# Nanobody changes against Streptomyces acyl carrier protein

The target was the acyl carrier protein from Streptomyces, a small, acidic, helical protein of the family that carries growing acyl chains during biosynthesis. The binder was a nanobody of 115 residues. Structures and outcomes on this page were all computed, not measured, so experiments might not bear them out.

Target sequence: MYEKVKSLLTDVFKVPEDQITPESTLEMLGLDSLAAVEFALALEKDFGVEVSDDEVVELERLDKIVDLVESRVRAA

Starting nanobody: QVQLVESGGGLVQAGGSLRLSCAASGFTIAGTLNAWYRQAPGKEREWVAAIYGKRSRTKYADSVKGRFTISRDNAKNTVYLQMNSLKPEDTAVYYCYVFDLVYYWGQGTQVTVSA

Residues are numbered sequentially along each chain, so the nanobody numbers do not follow an antibody numbering scheme.

The starting design sat across a patch of the target that mixes greasy helix residues with many acids. Its CDR3 covered one side. Phe99 packed on the target's Val12, Phe13, Glu38 and Leu41, Leu101 packed on Ala42 and Lys45, and Asp100 formed a salt bridge with Lys45. Tyr97 and Tyr103 added hydrogen bonds, to Glu38 and to the backbone of Val12. In the middle, the binder's Leu33 from CDR1 packed on the target's Leu34, Val37 and Glu38, next to framework residues Tyr37 and Trp47. On the other side, CDR2 faced the acids: Arg55 paired with the target's Glu50, Arg57 with Asp53 and Asp54, and Lys59 with Asp53, while the binder's Tyr52 packed on Val37 and Asp53.

Each mutant below was compared with the baseline, meaning the best design up to that point.

## 1. L101Y and Y103R

Two CDR3 changes, L101Y and Y103R, were made together, and the pair was predicted to strengthen binding. Both were carried into the baseline. Leu101 had packed only on the target's Ala42 and Lys45. Tyr101 kept those contacts, reached Leu8, Val12 and Asp46 as well, and hydrogen-bonded to Asp46 and to the backbone of Ala42. Arg103 kept the old hydrogen bond to the backbone of Val12 and added a salt bridge with Glu38. A larger aromatic side chain and a new positive charge beside an acid both plausibly helped, but this mutant could not separate them.

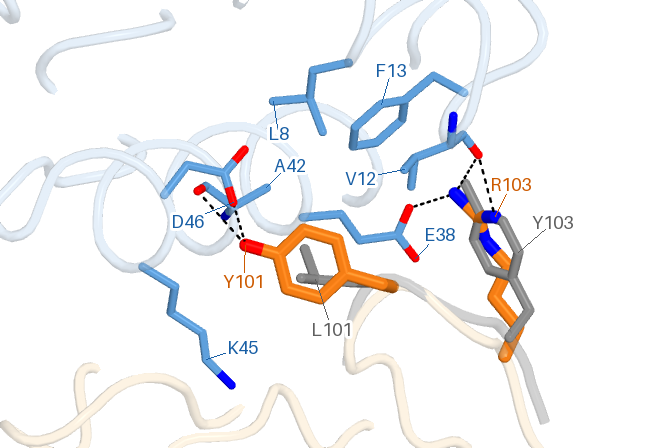
Close-up of L101Y and Y103R, with the old side chains in gray, the new ones in orange and target residues including Leu8, Val12, Glu38, Ala42, Lys45 and Asp46 in blue. The close-ups each come from a single predicted structure, whose polar contacts are dashed; the discussion ignores those that don't recur across predictions.

## 2. L33E

The next change, L33E, put an acid in the middle of the interface, in CDR1. It was predicted to weaken binding, and the baseline stayed as it was. The binder's Leu33 had packed on the target's Leu34, Val37 and Glu38. Glu33 kept only the contact with Val37 and brought its negative charge close to that of Glu38. Repulsion between like charges, in a spot that had held a greasy side chain, is the likely reason.

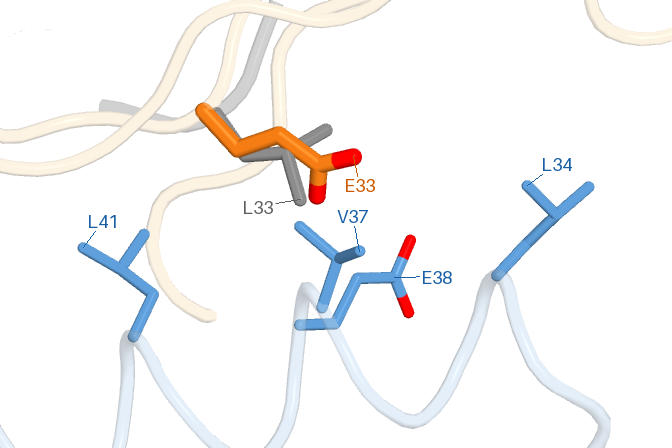
Close-up of L33E, with target residues Leu34, Val37, Glu38 and Leu41.

## 3. G53L

G53L, in CDR2, replaced a residue with no side chain by a bulky greasy one. The mutant was predicted to weaken binding and was not kept. The binder's Gly53 had only grazed the target's Leu41 and Glu44, and Leu53 found no steady contact at all. Around it, the binder's Leu33 lost its packing on Glu38 and Tyr52 its packing on Leu41, while Arg57 gained salt bridges with Asp53 and Asp54 of the target. These shifts point in both directions, so the contacts do not settle the cause. The added bulk may simply have fitted poorly.

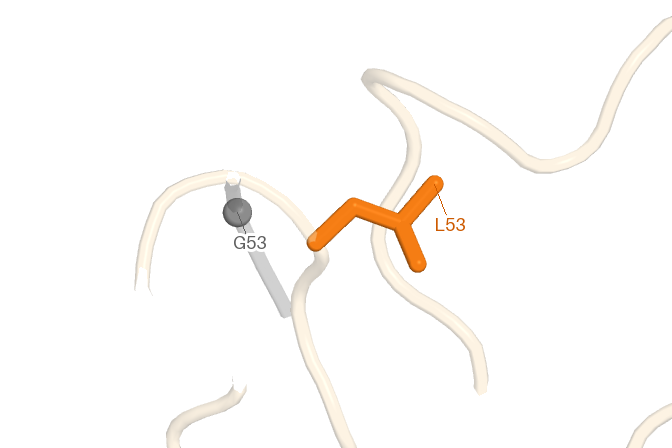
Close-up of G53L, with the old binder laid onto the new pose and no target residue close enough to be drawn.

## 4. L33M and K59L

This mutant combined L33M in CDR1 with K59L in CDR2. Predicted binding came out about the same, and neither change was adopted. Met33 packed on the same three target residues as the binder's Leu33 had: Leu34, Val37 and Glu38. Leu59 kept the packing on Val37 but gave up the salt bridge that Lys59 had made with Asp53. Met is similar to Leu in size and greasiness, which probably explains why position 33 kept its contacts. Whether the lost charge at 59 cost something that was made up elsewhere cannot be told from the pair.

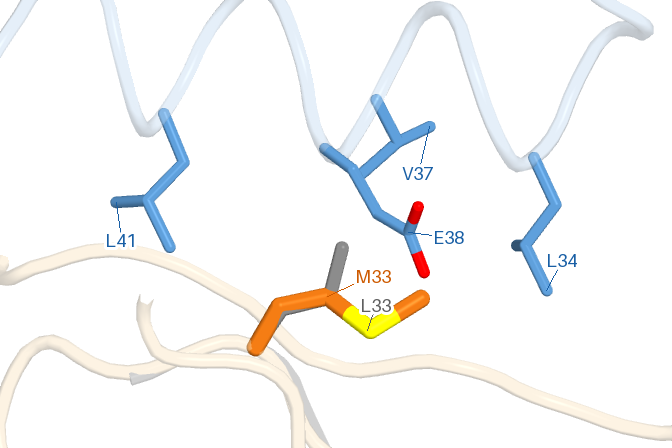
Close-up of L33M, with target residues Leu34, Val37, Glu38 and Leu41.

## 5. R55M and T58I

Two more CDR2 changes, R55M and T58I, were tried as a pair. Together they were predicted to strengthen binding, and both joined the baseline. The contacts do not explain why. Arg55 had packed on the target's Glu50 and formed a salt bridge with it, whereas Met55 only brushed that residue. Thr58 had no steady contact with the target, and neither did Ile58. The gain therefore came despite a lost salt bridge, and credit cannot be assigned to either change.

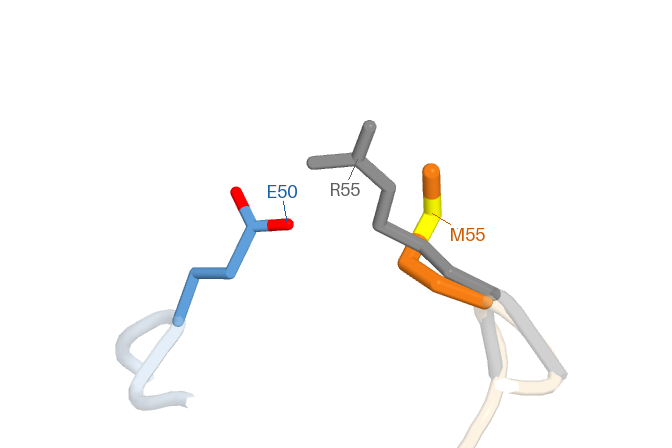
Close-up of R55M, with target residue Glu50.

## 6. Y101M

With Y101M, the aromatic side chain in CDR3 became a flexible, greasy one. The change was predicted to weaken binding, so Tyr101 stayed. Tyr101 had packed on the target's Leu8, Val12, Ala42, Lys45 and Asp46, with hydrogen bonds to Asp46 and to the backbone of Ala42. Met101 held on to Ala42 and Lys45 only. Arg57 also shifted, trading its salt bridge with Glu44 for one with Asp53 of the target. The likeliest reason is the loss of the broad aromatic side chain, which had spanned more of the surface.

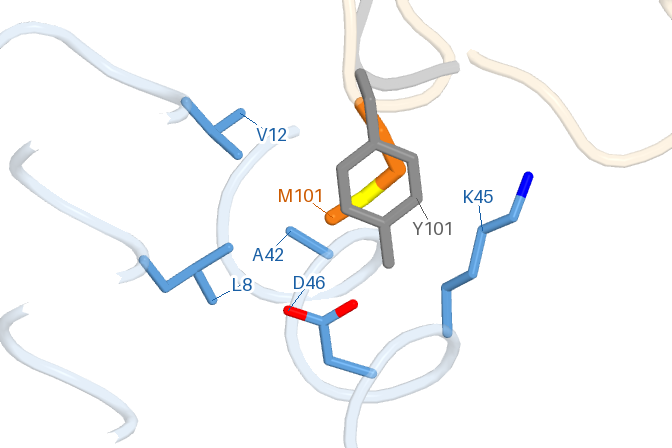
Close-up of Y101M, with target residues Leu8, Val12, Ala42, Lys45 and Asp46.

## 7. A50V

A50V was a small enlargement in CDR2, near the center of the interface. This single change was predicted to strengthen binding, and Val50 entered the baseline. The binder's Ala50 had only grazed the target's Leu34, while Val50 packed firmly against it. The binder's Leu33 lost its own packing on Leu34 in the process, but kept its other neighbors. A slightly larger greasy side chain facing a greasy target residue is a plausible source of the gain.

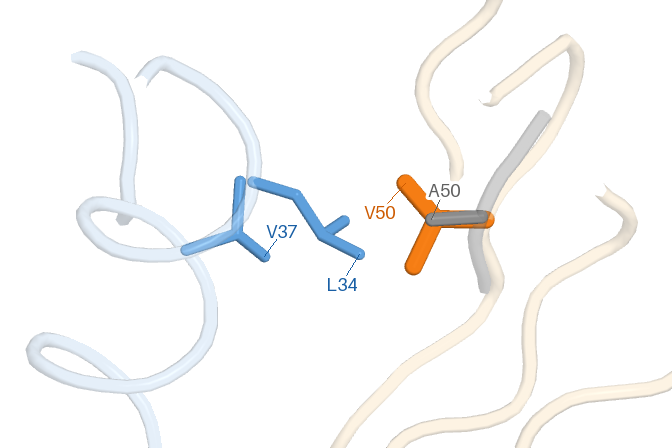
Close-up of A50V, with target residues Leu34 and Val37.

## 8. G31A

In CDR1, G31A added a single methyl group. Predicted binding was about unchanged, and Gly31 was retained. Gly31 had lain at the margin, lightly touching the target's Leu41 and Lys45, and Ala31 did the same. So small a change at the edge had little to gain or lose.

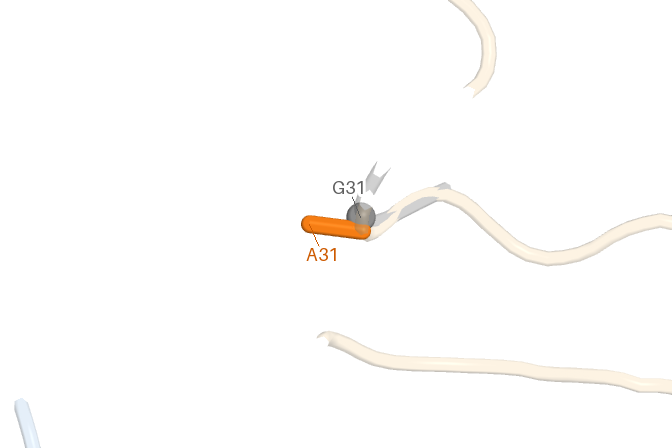
Close-up of G31A, with no target residue close enough to be drawn.

## 9. Y101F

Y101F removed only the hydroxyl group from the CDR3 tyrosine. The mutant was predicted to bind about as well as the baseline, which was left alone. Phe101 still packed on the target's Leu8, Ala42, Lys45 and Asp46, though it lost the packing on Val12 and both hydrogen bonds, to Asp46 and to the backbone of Ala42. Since those polar contacts could go at no clear cost, the aromatic ring probably supplied most of this residue's value.

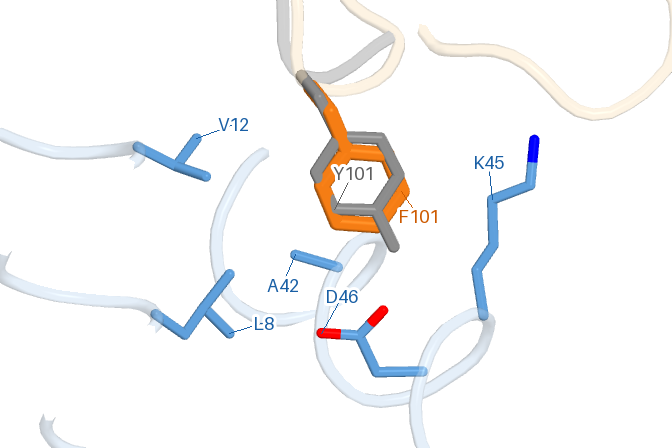
Close-up of Y101F, with target residues Leu8, Val12, Ala42, Lys45 and Asp46.

## 10. R57L and F99V

One change in CDR2, R57L, was paired with one in CDR3, F99V. Binding was predicted to weaken greatly, and the baseline was unchanged. Arg57 had formed salt bridges with the target's Glu44 and Glu50 and packed on its Ser52; Leu57 kept only the last of these. Phe99 had packed on Val12, Glu38 and Leu41, and Val99 reached Glu38 alone. Tyr101, itself unaltered, also lost its packing on Leu8 and Val12. Lost charge pairing and a smaller greasy side chain could each have contributed, in shares this pair does not reveal.

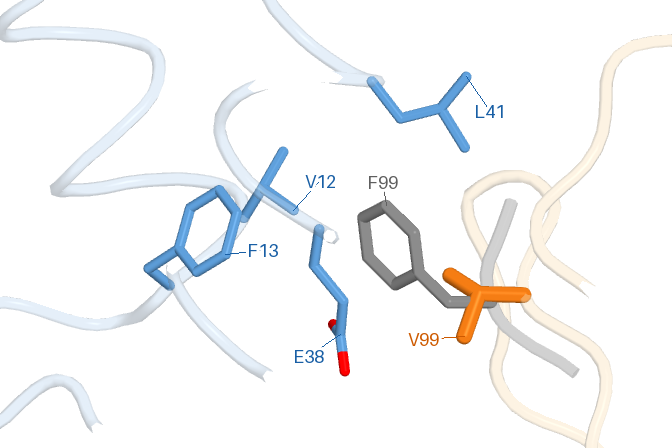
Close-up of F99V, with target residues Val12, Phe13, Glu38 and Leu41.

## 11. Y101G

Y101G stripped the side chain from this CDR3 position altogether. The result was a large predicted weakening of binding, and the change was dropped. In place of Tyr101's packing and hydrogen bonds, Gly101 had only a light touch on the target's Val12 and Lys45. The binder's Tyr52 also lost its packing on Leu41 and its hydrogen bond to the backbone of Asp53. With no side chain to cover the patch, a large loss is unsurprising.

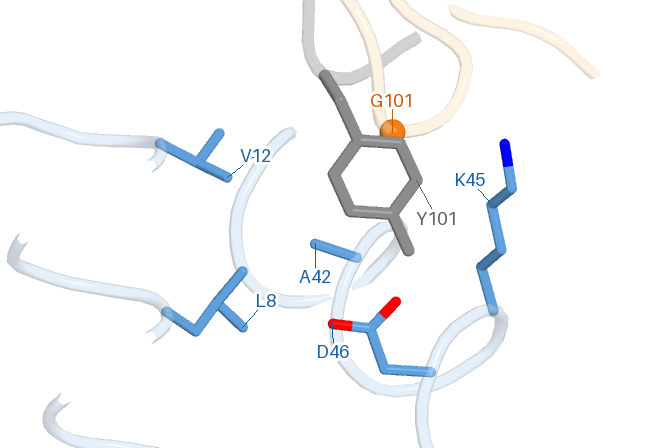
Close-up of Y101G, with target residues Leu8, Val12, Ala42, Lys45 and Asp46.

## 12. Y97I and Y101R

Here two CDR3 tyrosines were replaced at once, through Y97I and Y101R. Predicted binding was far weaker, and neither change was kept. Tyr97 had packed on the target's Leu34 and hydrogen-bonded to Glu38, while Ile97 merely grazed both. Arg101 gained a salt bridge with Asp46 and still packed on Val12, but lost Leu8, Ala42 and Lys45. The new charge pair evidently did not make up for what the two aromatic residues had provided, though the share of each is unknown.

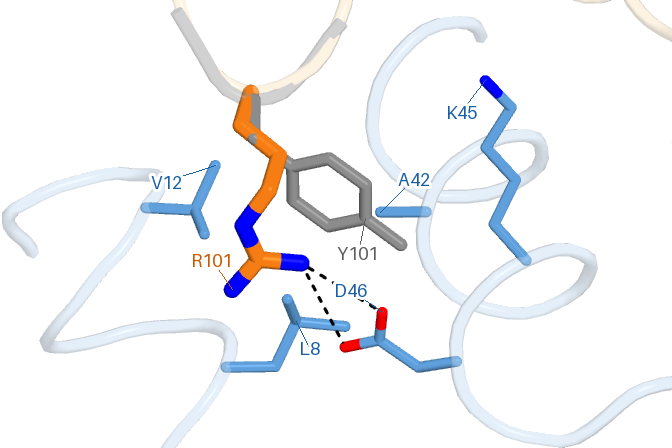
Close-up of Y101R, with target residues Leu8, Val12, Ala42, Lys45 and Asp46.

## 13. G31S

G31S returned to the edge of CDR1 with a small polar side chain. It left predicted binding about level with the baseline, which was not altered. Ser31 touched the target's Leu41 and Lys45 as lightly as Gly31 had. Tyr101 lost its packing on Val12, with no clear effect on the outcome. The position seems too peripheral for a small hydroxyl group to matter.

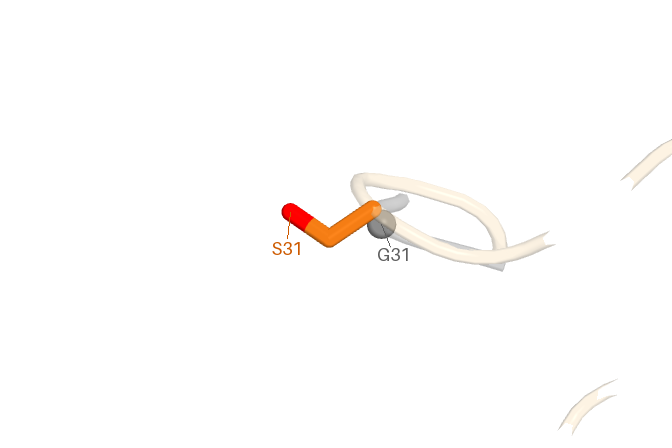
Close-up of G31S, with no target residue close enough to be drawn.

## 14. D100W

D100W exchanged an acid in CDR3 for a large aromatic residue. This was predicted to weaken binding by a wide margin, and Asp100 was kept. Asp100 had formed a salt bridge with the target's Lys45. Trp100 packed on Lys45 and on Leu41, but could not pair with the lysine's charge, and Phe99 lost its own packing on Leu41. Losing the negative charge opposite Lys45 is the probable reason.

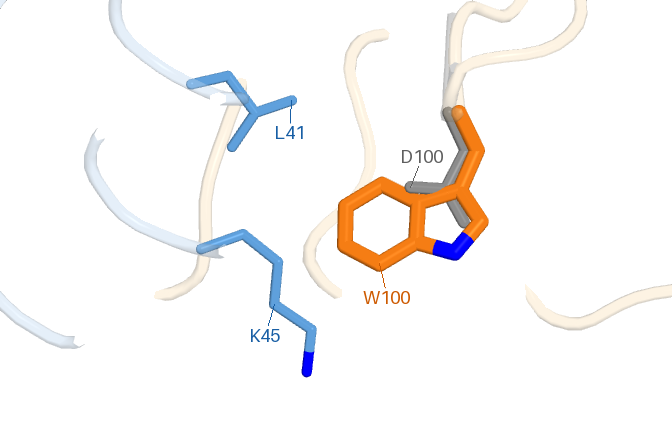
Close-up of D100W, with target residues Leu41 and Lys45.

## 15. G31V and D100E

G31V in CDR1 was combined with D100E in CDR3, the latter keeping the negative charge on a longer side chain. The pair was predicted to weaken binding greatly and was set aside. Val31 touched the target's Leu41 and Lys45 as lightly as Gly31 had, and Glu100 still formed the salt bridge with Lys45. Arg57 lost its salt bridge with Glu44, which seems a modest change beside so large a drop. The contacts leave the result largely unexplained, and either change could be responsible.

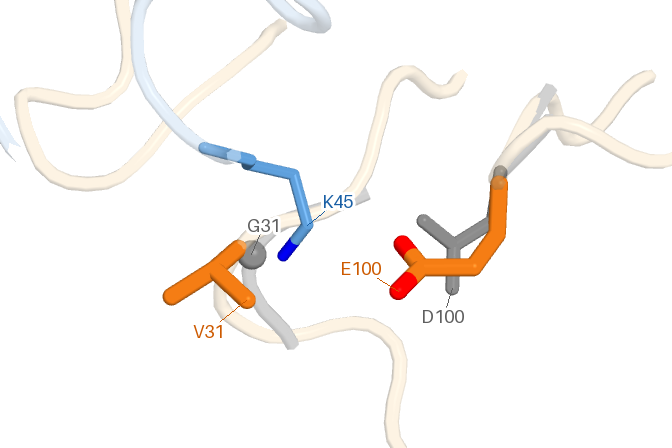
Close-up of G31V and D100E, with target residue Lys45.

## 16. V50A and Y101L

This mutant put back two earlier residues, through V50A in CDR2 and Y101L in CDR3. Binding was predicted to be much weaker, and the baseline kept Val50 and Tyr101. Ala50 still packed on the target's Leu34, but Leu101 retained only Ala42 from Tyr101's whole set of contacts. The binder's Tyr52 lost contacts with Leu41 and the backbone of Asp53, although Arg57 picked up salt bridges with Asp53 and Asp54. Less greasy and aromatic surface at the two positions is the likely cause, without a way to divide the blame.

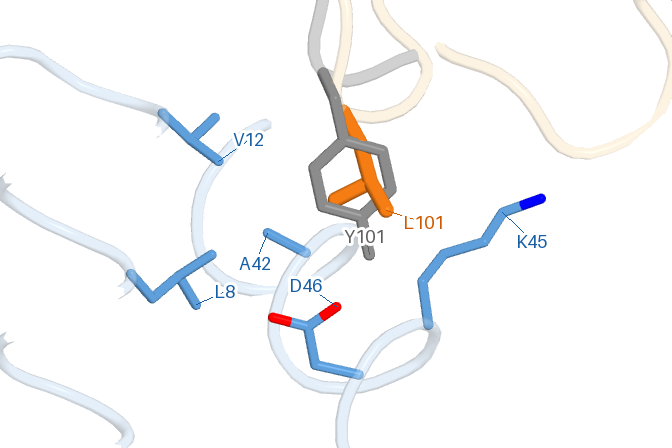
Close-up of Y101L, with target residues Leu8, Val12, Ala42, Lys45 and Asp46.

## 17. Y101L and V102K

Y101L appeared again, now beside V102K, also in CDR3. The two were predicted to weaken binding, and neither was carried forward. Leu101 once more packed only on the target's Ala42. Neither Val102 nor Lys102 had a steady contact with the target, while Arg57 lost its salt bridge with Glu44. The smaller, non-aromatic side chain at 101 offers the more visible explanation, but an effect of Lys102 cannot be excluded.

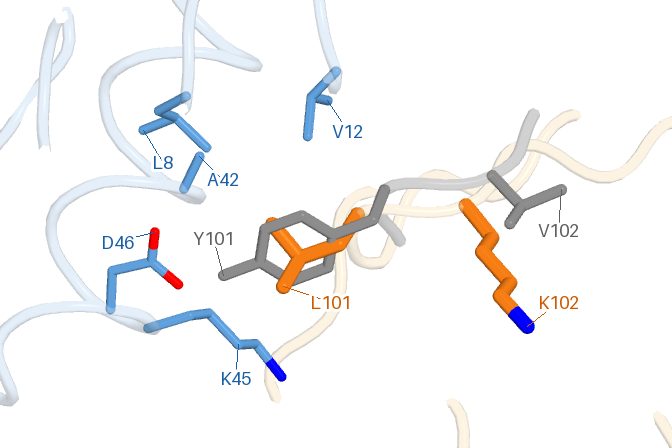
Close-up of Y101L and V102K, with target residues Leu8, Val12, Ala42, Lys45 and Asp46.

## 18. G31Y

G31Y placed a large aromatic residue at the edge of CDR1. Predicted binding was again about the same, and the baseline kept Gly31. Despite its size, Tyr31 touched the target's Leu41 and Lys45 no more firmly than Gly31 had. Met55 packed more closely on Glu50, to no clear benefit. The side chain probably found too little target surface within reach.

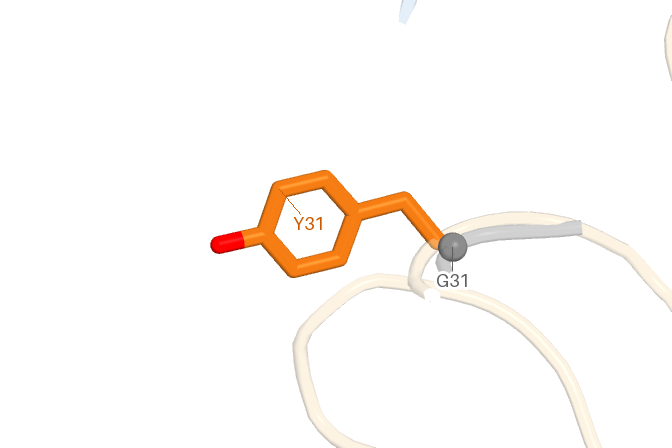
Close-up of G31Y, with no target residue close enough to be drawn.

## The best design and what the target wants

The overall best was the mutant from section 7, which carried L101Y, Y103R, R55M, T58I and A50V. It was predicted to bind far more strongly than the starting design.

Final nanobody: QVQLVESGGGLVQAGGSLRLSCAASGFTIAGTLNAWYRQAPGKEREWVAVIYGKMSRIKYADSVKGRFTISRDNAKNTVYLQMNSLKPEDTAVYYCYVFDYVRYWGQGTQVTVSA

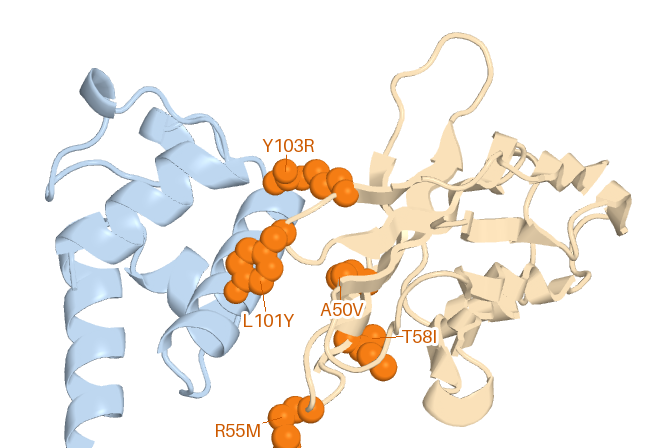
The whole final complex, with the target in pale blue, the binder in pale orange and the side chains that differ from the start as orange spheres.

The predictions favor a binder that covers the target's greasy helix patch with aromatic and greasy side chains and meets the charges around it with opposite ones. Position 101 gives the clearest lesson. Tyr and Phe did equally well there, while Met and Gly were worse on their own, and Leu and Arg appeared only in pairs that lost. An aromatic ring against the target's Leu8, Ala42, Lys45 and Asp46 is therefore the feature to keep.

Position 100 favors Asp, facing the target's Lys45. Trp cost a great deal, and Glu is in doubt, because it was tested only alongside G31V. Position 33 wants a greasy side chain near Leu34, Val37 and Glu38 of the target. Leu served well and Met appeared acceptable, though only in a pair, while an acid is best avoided. At position 50, Val was favored over Ala against the target's Leu34.

The acids at Glu38, Glu44, Glu50, Asp53 and Asp54 suit basic partners such as Arg103, Arg57 and Lys59, but no single change proved the worth of any of these. Indeed, K59L came at no net cost beside L33M, and R55M was part of a gain despite losing a salt bridge, so not every charge pair need be defended. Phe99 and Tyr97 are also prudent to keep, since the pairs that replaced them lost heavily.

At the margins, position 31 accepted Ala, Ser and Tyr without benefit, so it offers little to work with. Gly53 is better left without a bulky greasy side chain.